# A nanobody against ribonuclease P protein component 2

A phenylalanine, set in a helix just after an aspartate and a leucine, marked the site where a nanobody was modelled on ribonuclease P protein component 2 from Methanocorpusculaceae. Every structure and outcome here came from computational prediction, and none was confirmed by experiment.

Target sequence: MRPLPPTLRMNRRYILIEVMTDAQAPSQKELYQACASAVRDLFGDTGAAEIRPAVVWSDETYAVVRCSRGTEKKLTAALACVIKAGNLPANTVRFRTVKTSGTIRGAKAGIPCRDSPEGKSI

Starting nanobody: EVQLVESGGGLVQPGGSLRLSCAASGGTFSSYVDGWFRQAPGKEREFVAAIFRREGITAYADSVKGRFTISADNSKNTAYLQMNSLKPEDTAVYYCAKYPLGSWRDWGQGTLVTVSS

Predicted starting complex, target first:
Amino acid sequence: MRPLPPTLRMNRRYILIEVMTDAQAPSQKELYQACASAVRDLFGDTGAAEIRPAVVWSDETYAVVRCSRGTEKKLTAALACVIKAGNLPANTVRFRTVKTSGTIRGAKAGIPCRDSPEGKSI
Amino acid sequence: EVQLVESGGGLVQPGGSLRLSCAASGGTFSSYVDGWFRQAPGKEREFVAAIFRREGITAYADSVKGRFTISADNSKNTAYLQMNSLKPEDTAVYYCAKYPLGSWRDWGQGTLVTVSS
């Protein structure tokens, strides 16, 4: 497994979010579309080009969203304004920011420890 | 629907300061997001600053960071944009807006800021 290039670690930040919904969790693509739409709506195409949001990982409860270094506050604000993702009705999905890090691994460290499949017998 | 009225625009020398105000009336407090946008002649409207009052977050375009400060006074239903160290490239019509339900829906008519020697 190769390490991340130094420029990715220096120029990017990663935000762990909790995806809060009573319904089926949106797919990674649907989460990206919700994030990208919120960023563009709030900050225009210029702001979207600055932030460059991407969803780089997700599971049934959490996601990691990437942004350009220095845009963490803008992305956090946009994520707080999301109320819809995928085919779910408006106001049925919310994102809660959990942790920001310079690496995907650092962001994922914000996920609570559980007895789920990662905790199965060694 | 809320009505938004900007004030405080004008002509100022480079390096000067202006304070824009955006007074809101007739709206509800379902939105706690106030924003400022600007549009220079021949350009698309661009984001300048926003305040997310419930989240306690402010956000700025890179071109204005360190020079502009957004704030709000809930008791007066008013948002402010303090603009310091103004440059000729800050010349634009400045619009305030509110983000009630997933979009910037409510807009003022704009106030002109001209930065020229």

Numbering runs sequentially along each chain, with no antibody scheme. The target's Asp41, Leu42 and Phe43 lay in one helical stretch, and Lys74, Ala77 and Cys81 in another. The nanobody met them with its CDR2 and CDR3 loops and part of its framework. Each design was compared with the baseline, the best sequence up to that point.

## Design 1: methionine in place of Ile57, asparagine in place of Tyr99, leucine in place of Gly102

The binder's Ile57, in CDR2, rested on target Ala77. In CDR3, Tyr99 hydrogen-bonded to target Asp41 and lay against Asp41, Leu42 and Cys81, while Gly102 grazed Asp41. Together, the replacements were expected to lower affinity and were dropped. The complex could not be placed reliably. Losing the tyrosine ring was a plausible cause, but the effects could not be separated.

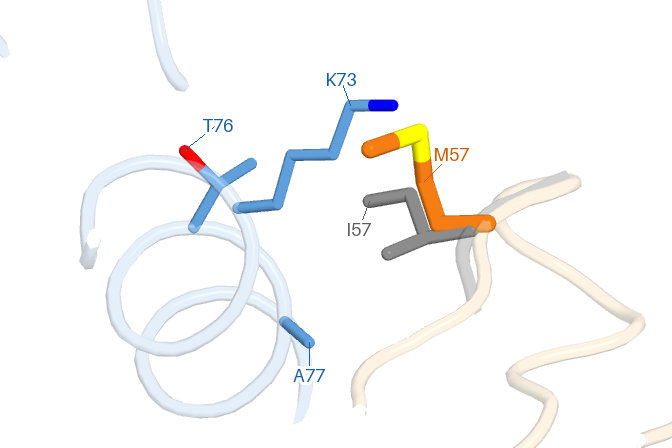
Methionine in place of Ile57, overlaid on the baseline pose near Lys73, Thr76 and Ala77, with the old side chain gray, the new one orange and target residues blue. In every panel, a dashed line is a polar contact in that particular model; the text goes by what most predictions agree on, which may be fewer bonds.

## Design 2: tyrosine in place of Phe52

Phe52, in the binder's CDR2, bridged the helices, touching target Leu42, Phe43, Ala77 and Cys81. With tyrosine, the binder appeared to bind less tightly in the model, and the baseline stood. The pose was uncertain, but an added hydroxyl would probably be costly to bury among such nonpolar neighbours.

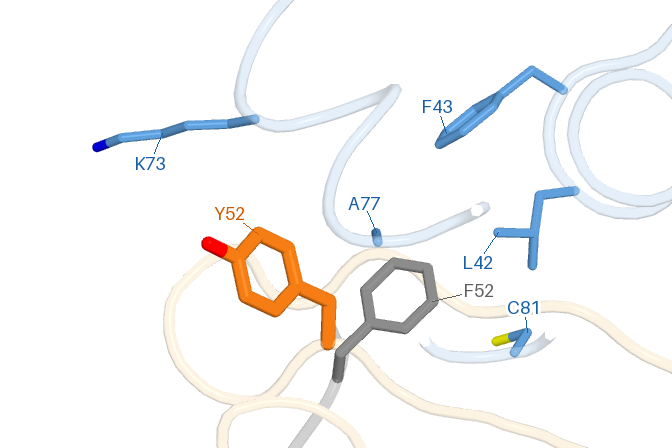
Tyrosine in place of Phe52, with target Leu42, Phe43, Ala77 and Cys81.

## Design 3: proline in place of Val33

The binder's Val33, in CDR1, only brushed target Cys81. The predicted effect of proline on binding was detrimental, so valine stayed. No dependable pose emerged. Proline restricts the backbone and removes its amide hydrogen, which may have disturbed the loop.

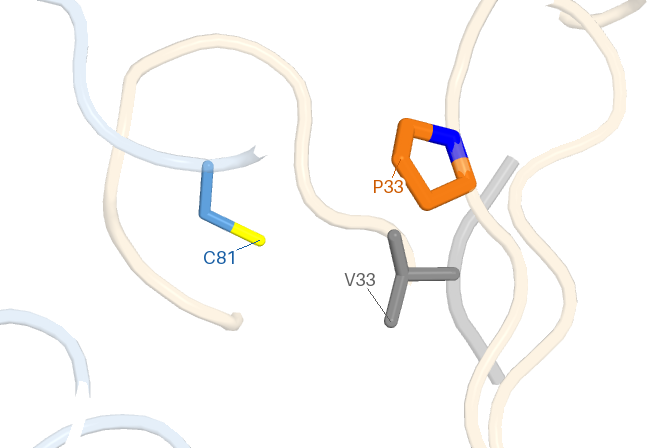
Proline in place of Val33, with target Cys81.

## Design 4: arginine in place of Glu55, asparagine in place of Ile57, tryptophan in place of Tyr99

The binder's Glu55, in CDR2, skimmed target Ala80, while Ile57 sat on Ala77 and Tyr99 met Asp41, Leu42 and Cys81. Under this variant, interaction with the target was predicted to be disfavoured, and it was set aside. Its placement was doubtful. Charge, polarity and ring size had changed together, so none could be singled out.

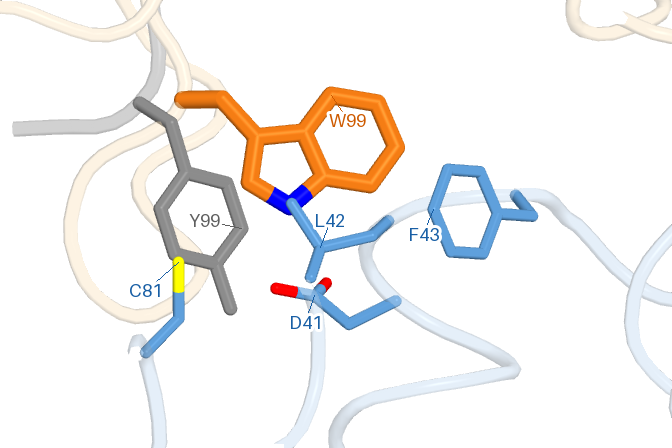
Tryptophan in place of Tyr99, overlaid on the baseline pose with target Asp41, Leu42, Phe43 and Cys81.

## Design 5: tryptophan in place of Phe52

This replacement enlarged the binder's ring against target Leu42, Phe43, Ala77 and Cys81. The variant was a worse predicted binder than the baseline and was not kept. Its pose was unreliable, but alongside the tyrosine result it suggested little room for anything bigger than phenylalanine.

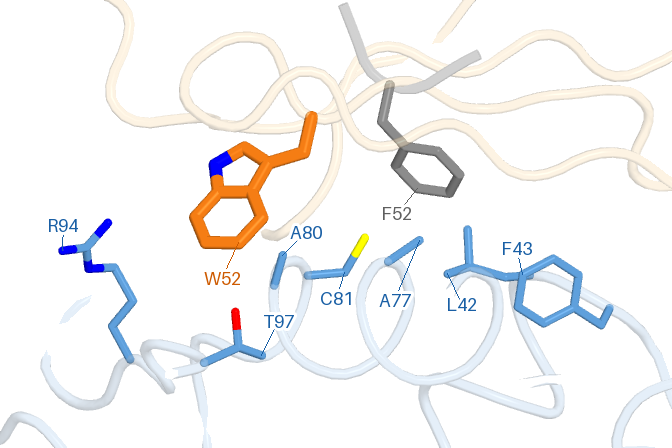
Tryptophan in place of Phe52, with target residues including Leu42, Phe43, Ala77 and Cys81.

## Design 6: valine in place of Trp104

Trp104, in the binder's CDR3, lay on target Leu42 and hydrogen-bonded to the backbone of Asp41 and Leu42. For the binder carrying valine, modelled association was disfavoured relative to the baseline, and tryptophan remained. The model found no firm pose. Valine lacks both the broad ring and its NH donor, and either loss could have mattered.

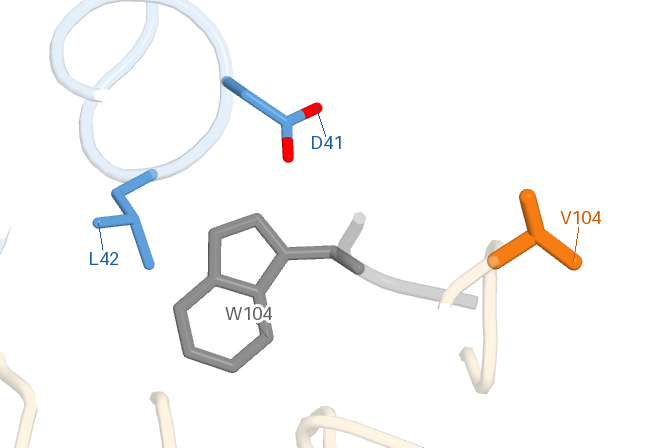
Valine in place of Trp104, overlaid on the baseline pose with target Asp41 and Leu42.

## Design 7: alanine in place of Tyr99

This replacement removed the binder's ring from target Leu42 and Cys81, along with the hydroxyl available to Asp41. Alanine was expected to lower affinity and was discarded. The docking became uncertain, presumably because a methyl group could not reach the surface the tyrosine had covered.

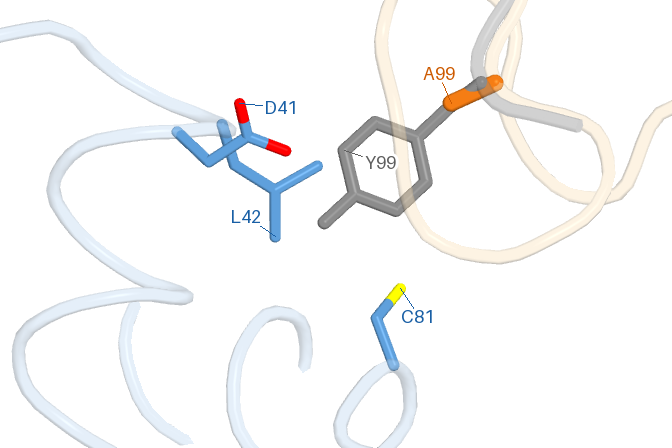
Alanine in place of Tyr99, overlaid on the baseline pose with target Asp41, Leu42 and Cys81.

## Design 8: methionine in place of Trp104

Methionine offered a long, flexible side chain where the binder's tryptophan had met target Leu42 and the nearby backbone. The binder appeared to bind less tightly in the prediction, leaving the baseline unchanged. No pose could be trusted. As with valine, hydrophobicity seemed insufficient without the flat ring or its donor.

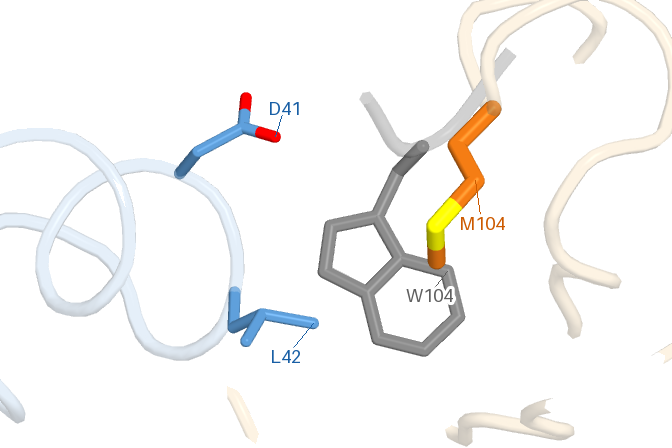
Methionine in place of Trp104, overlaid on the baseline pose with target Asp41 and Leu42.

## Design 9: asparagine in place of Ser103

Ser103, in the binder's CDR3, made only glancing contact with target Asp41. The computed effect of asparagine on binding was detrimental, and it was not retained. The pose was unresolved, and so faint an original contact did not explain the loss.

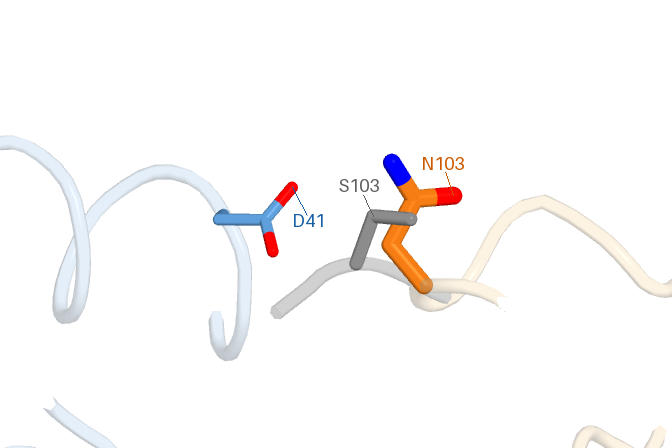
Asparagine in place of Ser103, overlaid on the baseline pose with target Asp41.

## Design 10: tryptophan in place of Tyr99

Here tryptophan alone was tried at the binder position facing target Asp41, Leu42 and Cys81. Interaction was predicted to be disfavoured, so tyrosine stayed. There was no convincing pose. With smaller and larger residues both faring worse, tyrosine's particular shape, and perhaps its hydroxyl, seemed to suit this spot.

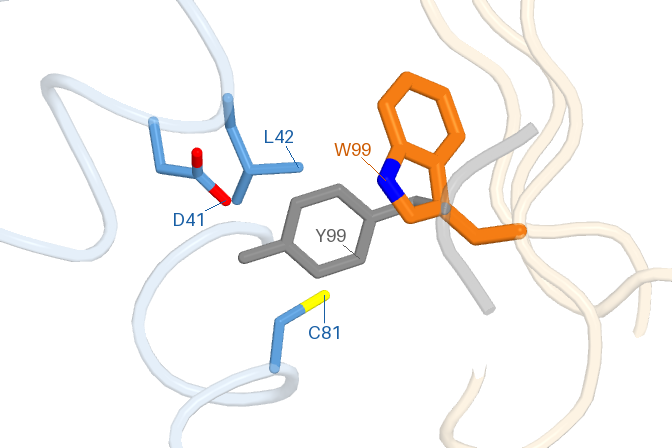
Tryptophan in place of Tyr99, overlaid on the baseline pose with target Asp41, Leu42 and Cys81.

## Design 11: tryptophan in place of Glu55

The binder's Glu55 lay at the rim, just reaching target Ala80. The tryptophan variant was a worse predicted binder than the baseline and was dropped. It gave no secure pose, and the marginal contact left the cause unclear.

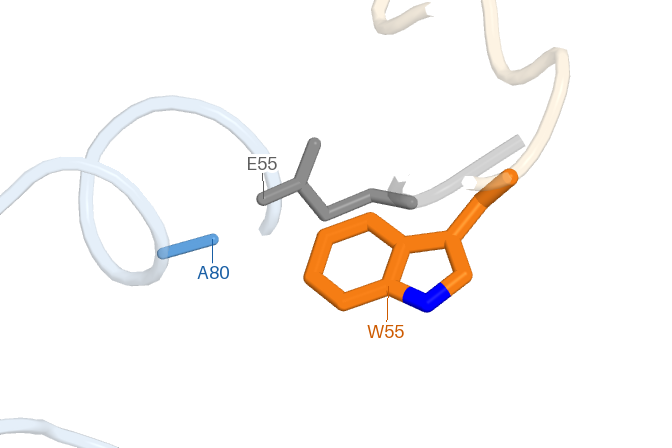
Tryptophan in place of Glu55, overlaid on the baseline pose with target Ala80.

## Design 12: serine in place of Pro100

Pro100, in the binder's CDR3, had no consistent contact with the target. With serine, modelled association was favoured, and this design became the baseline. Serine made no lasting contact either. A freer backbone might have helped Tyr99 and Trp104 settle, though the contacts did not show this.

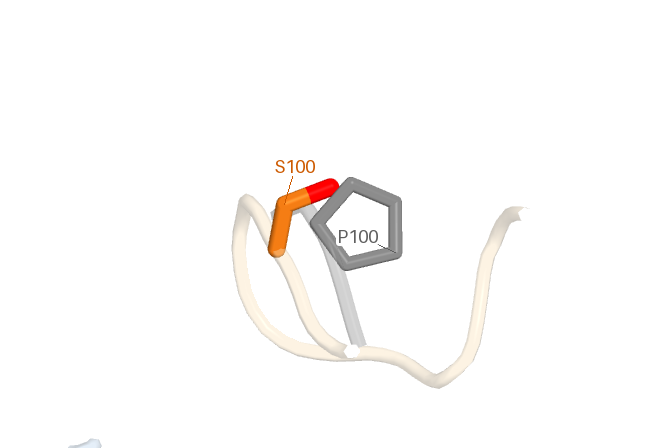
Serine in place of Pro100, with no target residue close enough to draw.

## Design 13: threonine in place of Ile57

In the new baseline, the binder's Ile57 leaned on target Thr76 and Ala77. Threonine was expected to lower affinity sharply and was rejected. The pose became unreliable. Threonine is branched like isoleucine but shorter and polar, so it probably covered this stretch of helix poorly.

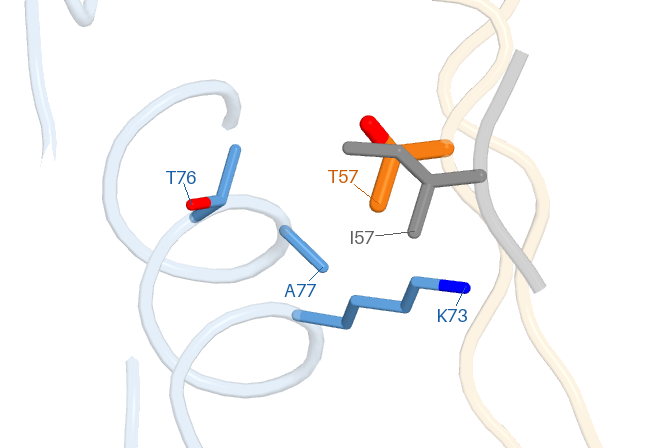
Threonine in place of Ile57, with target Lys73, Thr76 and Ala77.

## Design 14: serine in place of Phe29

Phe29, in the binder's CDR1, made no stable contact with the target. With serine, the binder appeared to bind more tightly in the model, and the replacement joined the baseline. Serine also stayed off the target, so the contacts left the gain unexplained.

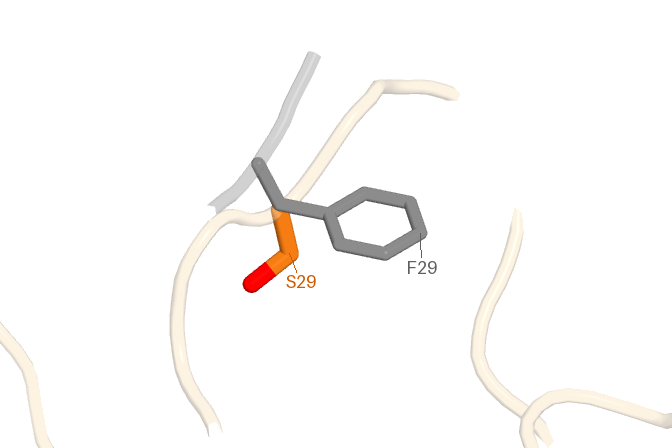
Serine in place of Phe29, with no target residue close enough to draw.

## Design 15: asparagine in place of Tyr32, leucine in place of Phe52, arginine in place of Ser103

The binder's Tyr32, in CDR1, grazed target Ala80, and Phe52 spanned Leu42, Phe43, Ala77 and Cys81. Ser103 by now had no persistent contact. The combined effect on predicted binding was favourable, and all three were carried forward.

Leu52 kept only Ala77, and neither Asn32 nor Arg103 held on to the target. Binder Trp104 lost its hydrogen bond to the Asp41 backbone. Binder Lys65 was no longer close to target Lys74, which may have eased repulsion, but no single replacement could be credited.

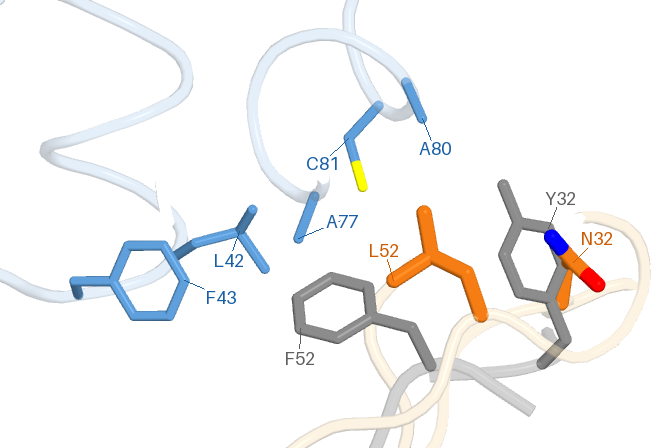
Leucine in place of Phe52 and asparagine in place of Tyr32, with target Leu42, Phe43, Ala77, Ala80 and Cys81.

## Design 16: phenylalanine in place of Leu52

This replacement restored the binder's original ring where leucine touched only target Ala77. Interaction was predicted to be favoured, and the design became the baseline.

Phe52 reached Leu42, Phe43 and Ala77, and the pose shifted. Binder Val33 gained Leu42, and framework Phe47 gained Leu42 and Gly44. Binder Ile57 left Thr76 and Ala77, and Ala59 left Lys74. The ring probably bridged the helices better than leucine could, suggesting that the previous gain had come from Asn32, Arg103 or both.

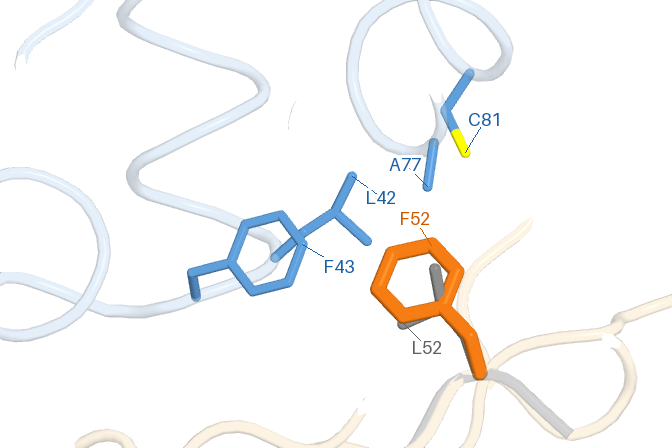
Phenylalanine in place of Leu52, with the old binder overlaid on the new pose beside target Leu42, Phe43, Ala77 and Cys81.

## The resulting nanobody

Design 16 was the best overall, with a confidently modelled interface and far better predicted binding than the start. It carried serine in place of Phe29, asparagine in place of Tyr32, serine in place of Pro100 and arginine in place of Ser103.

Final nanobody: EVQLVESGGGLVQPGGSLRLSCAASGGTSSSNVDGWFRQAPGKEREFVAAIFRREGITAYADSVKGRFTISADNSKNTAYLQMNSLKPEDTAVYYCAKYSLGRWRDWGQGTLVTVSS

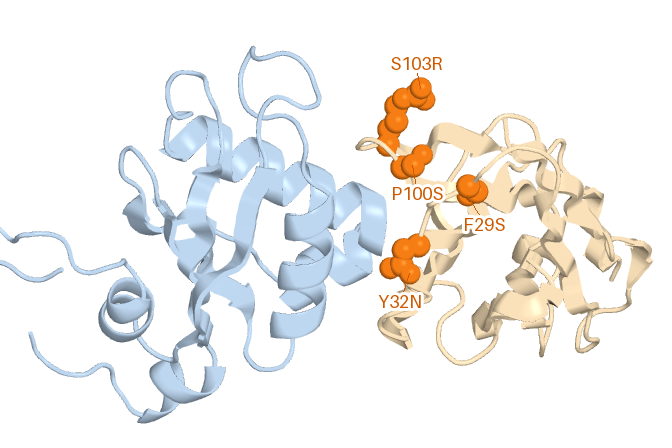
The final complex, with the target pale blue, the binder pale orange and side chains that differ from the start as orange spheres.

## What this target wants from a binder

The predictions favoured nonpolar cover for the target's Leu42 and Phe43. On the binder, that meant phenylalanine at position 52, reaching across to Ala77, supported by Val33, Phe47 and Ala59. Position 57 favoured a hydrophobic branched residue, with isoleucine ending against target Phe43, Lys73 and Lys74.

In CDR3, the models preferred Tyr99 against target Asp41, Leu42 and Cys81, although its hydrogen bond was absent from the final complex. They also preferred Trp104, covering Leu42 and bonding to the Asp41 backbone. At the edge, binder Asp62 met target Thr46 with a backbone hydrogen bond.

The predictions argued against enlarging Phe52, resizing Tyr99, making Trp104 aliphatic, making Ile57 polar, or placing proline at 33 or tryptophan at 55. They favoured keeping this core and varying nearby loop positions, where all the retained replacements were polar and none made lasting contact with the target.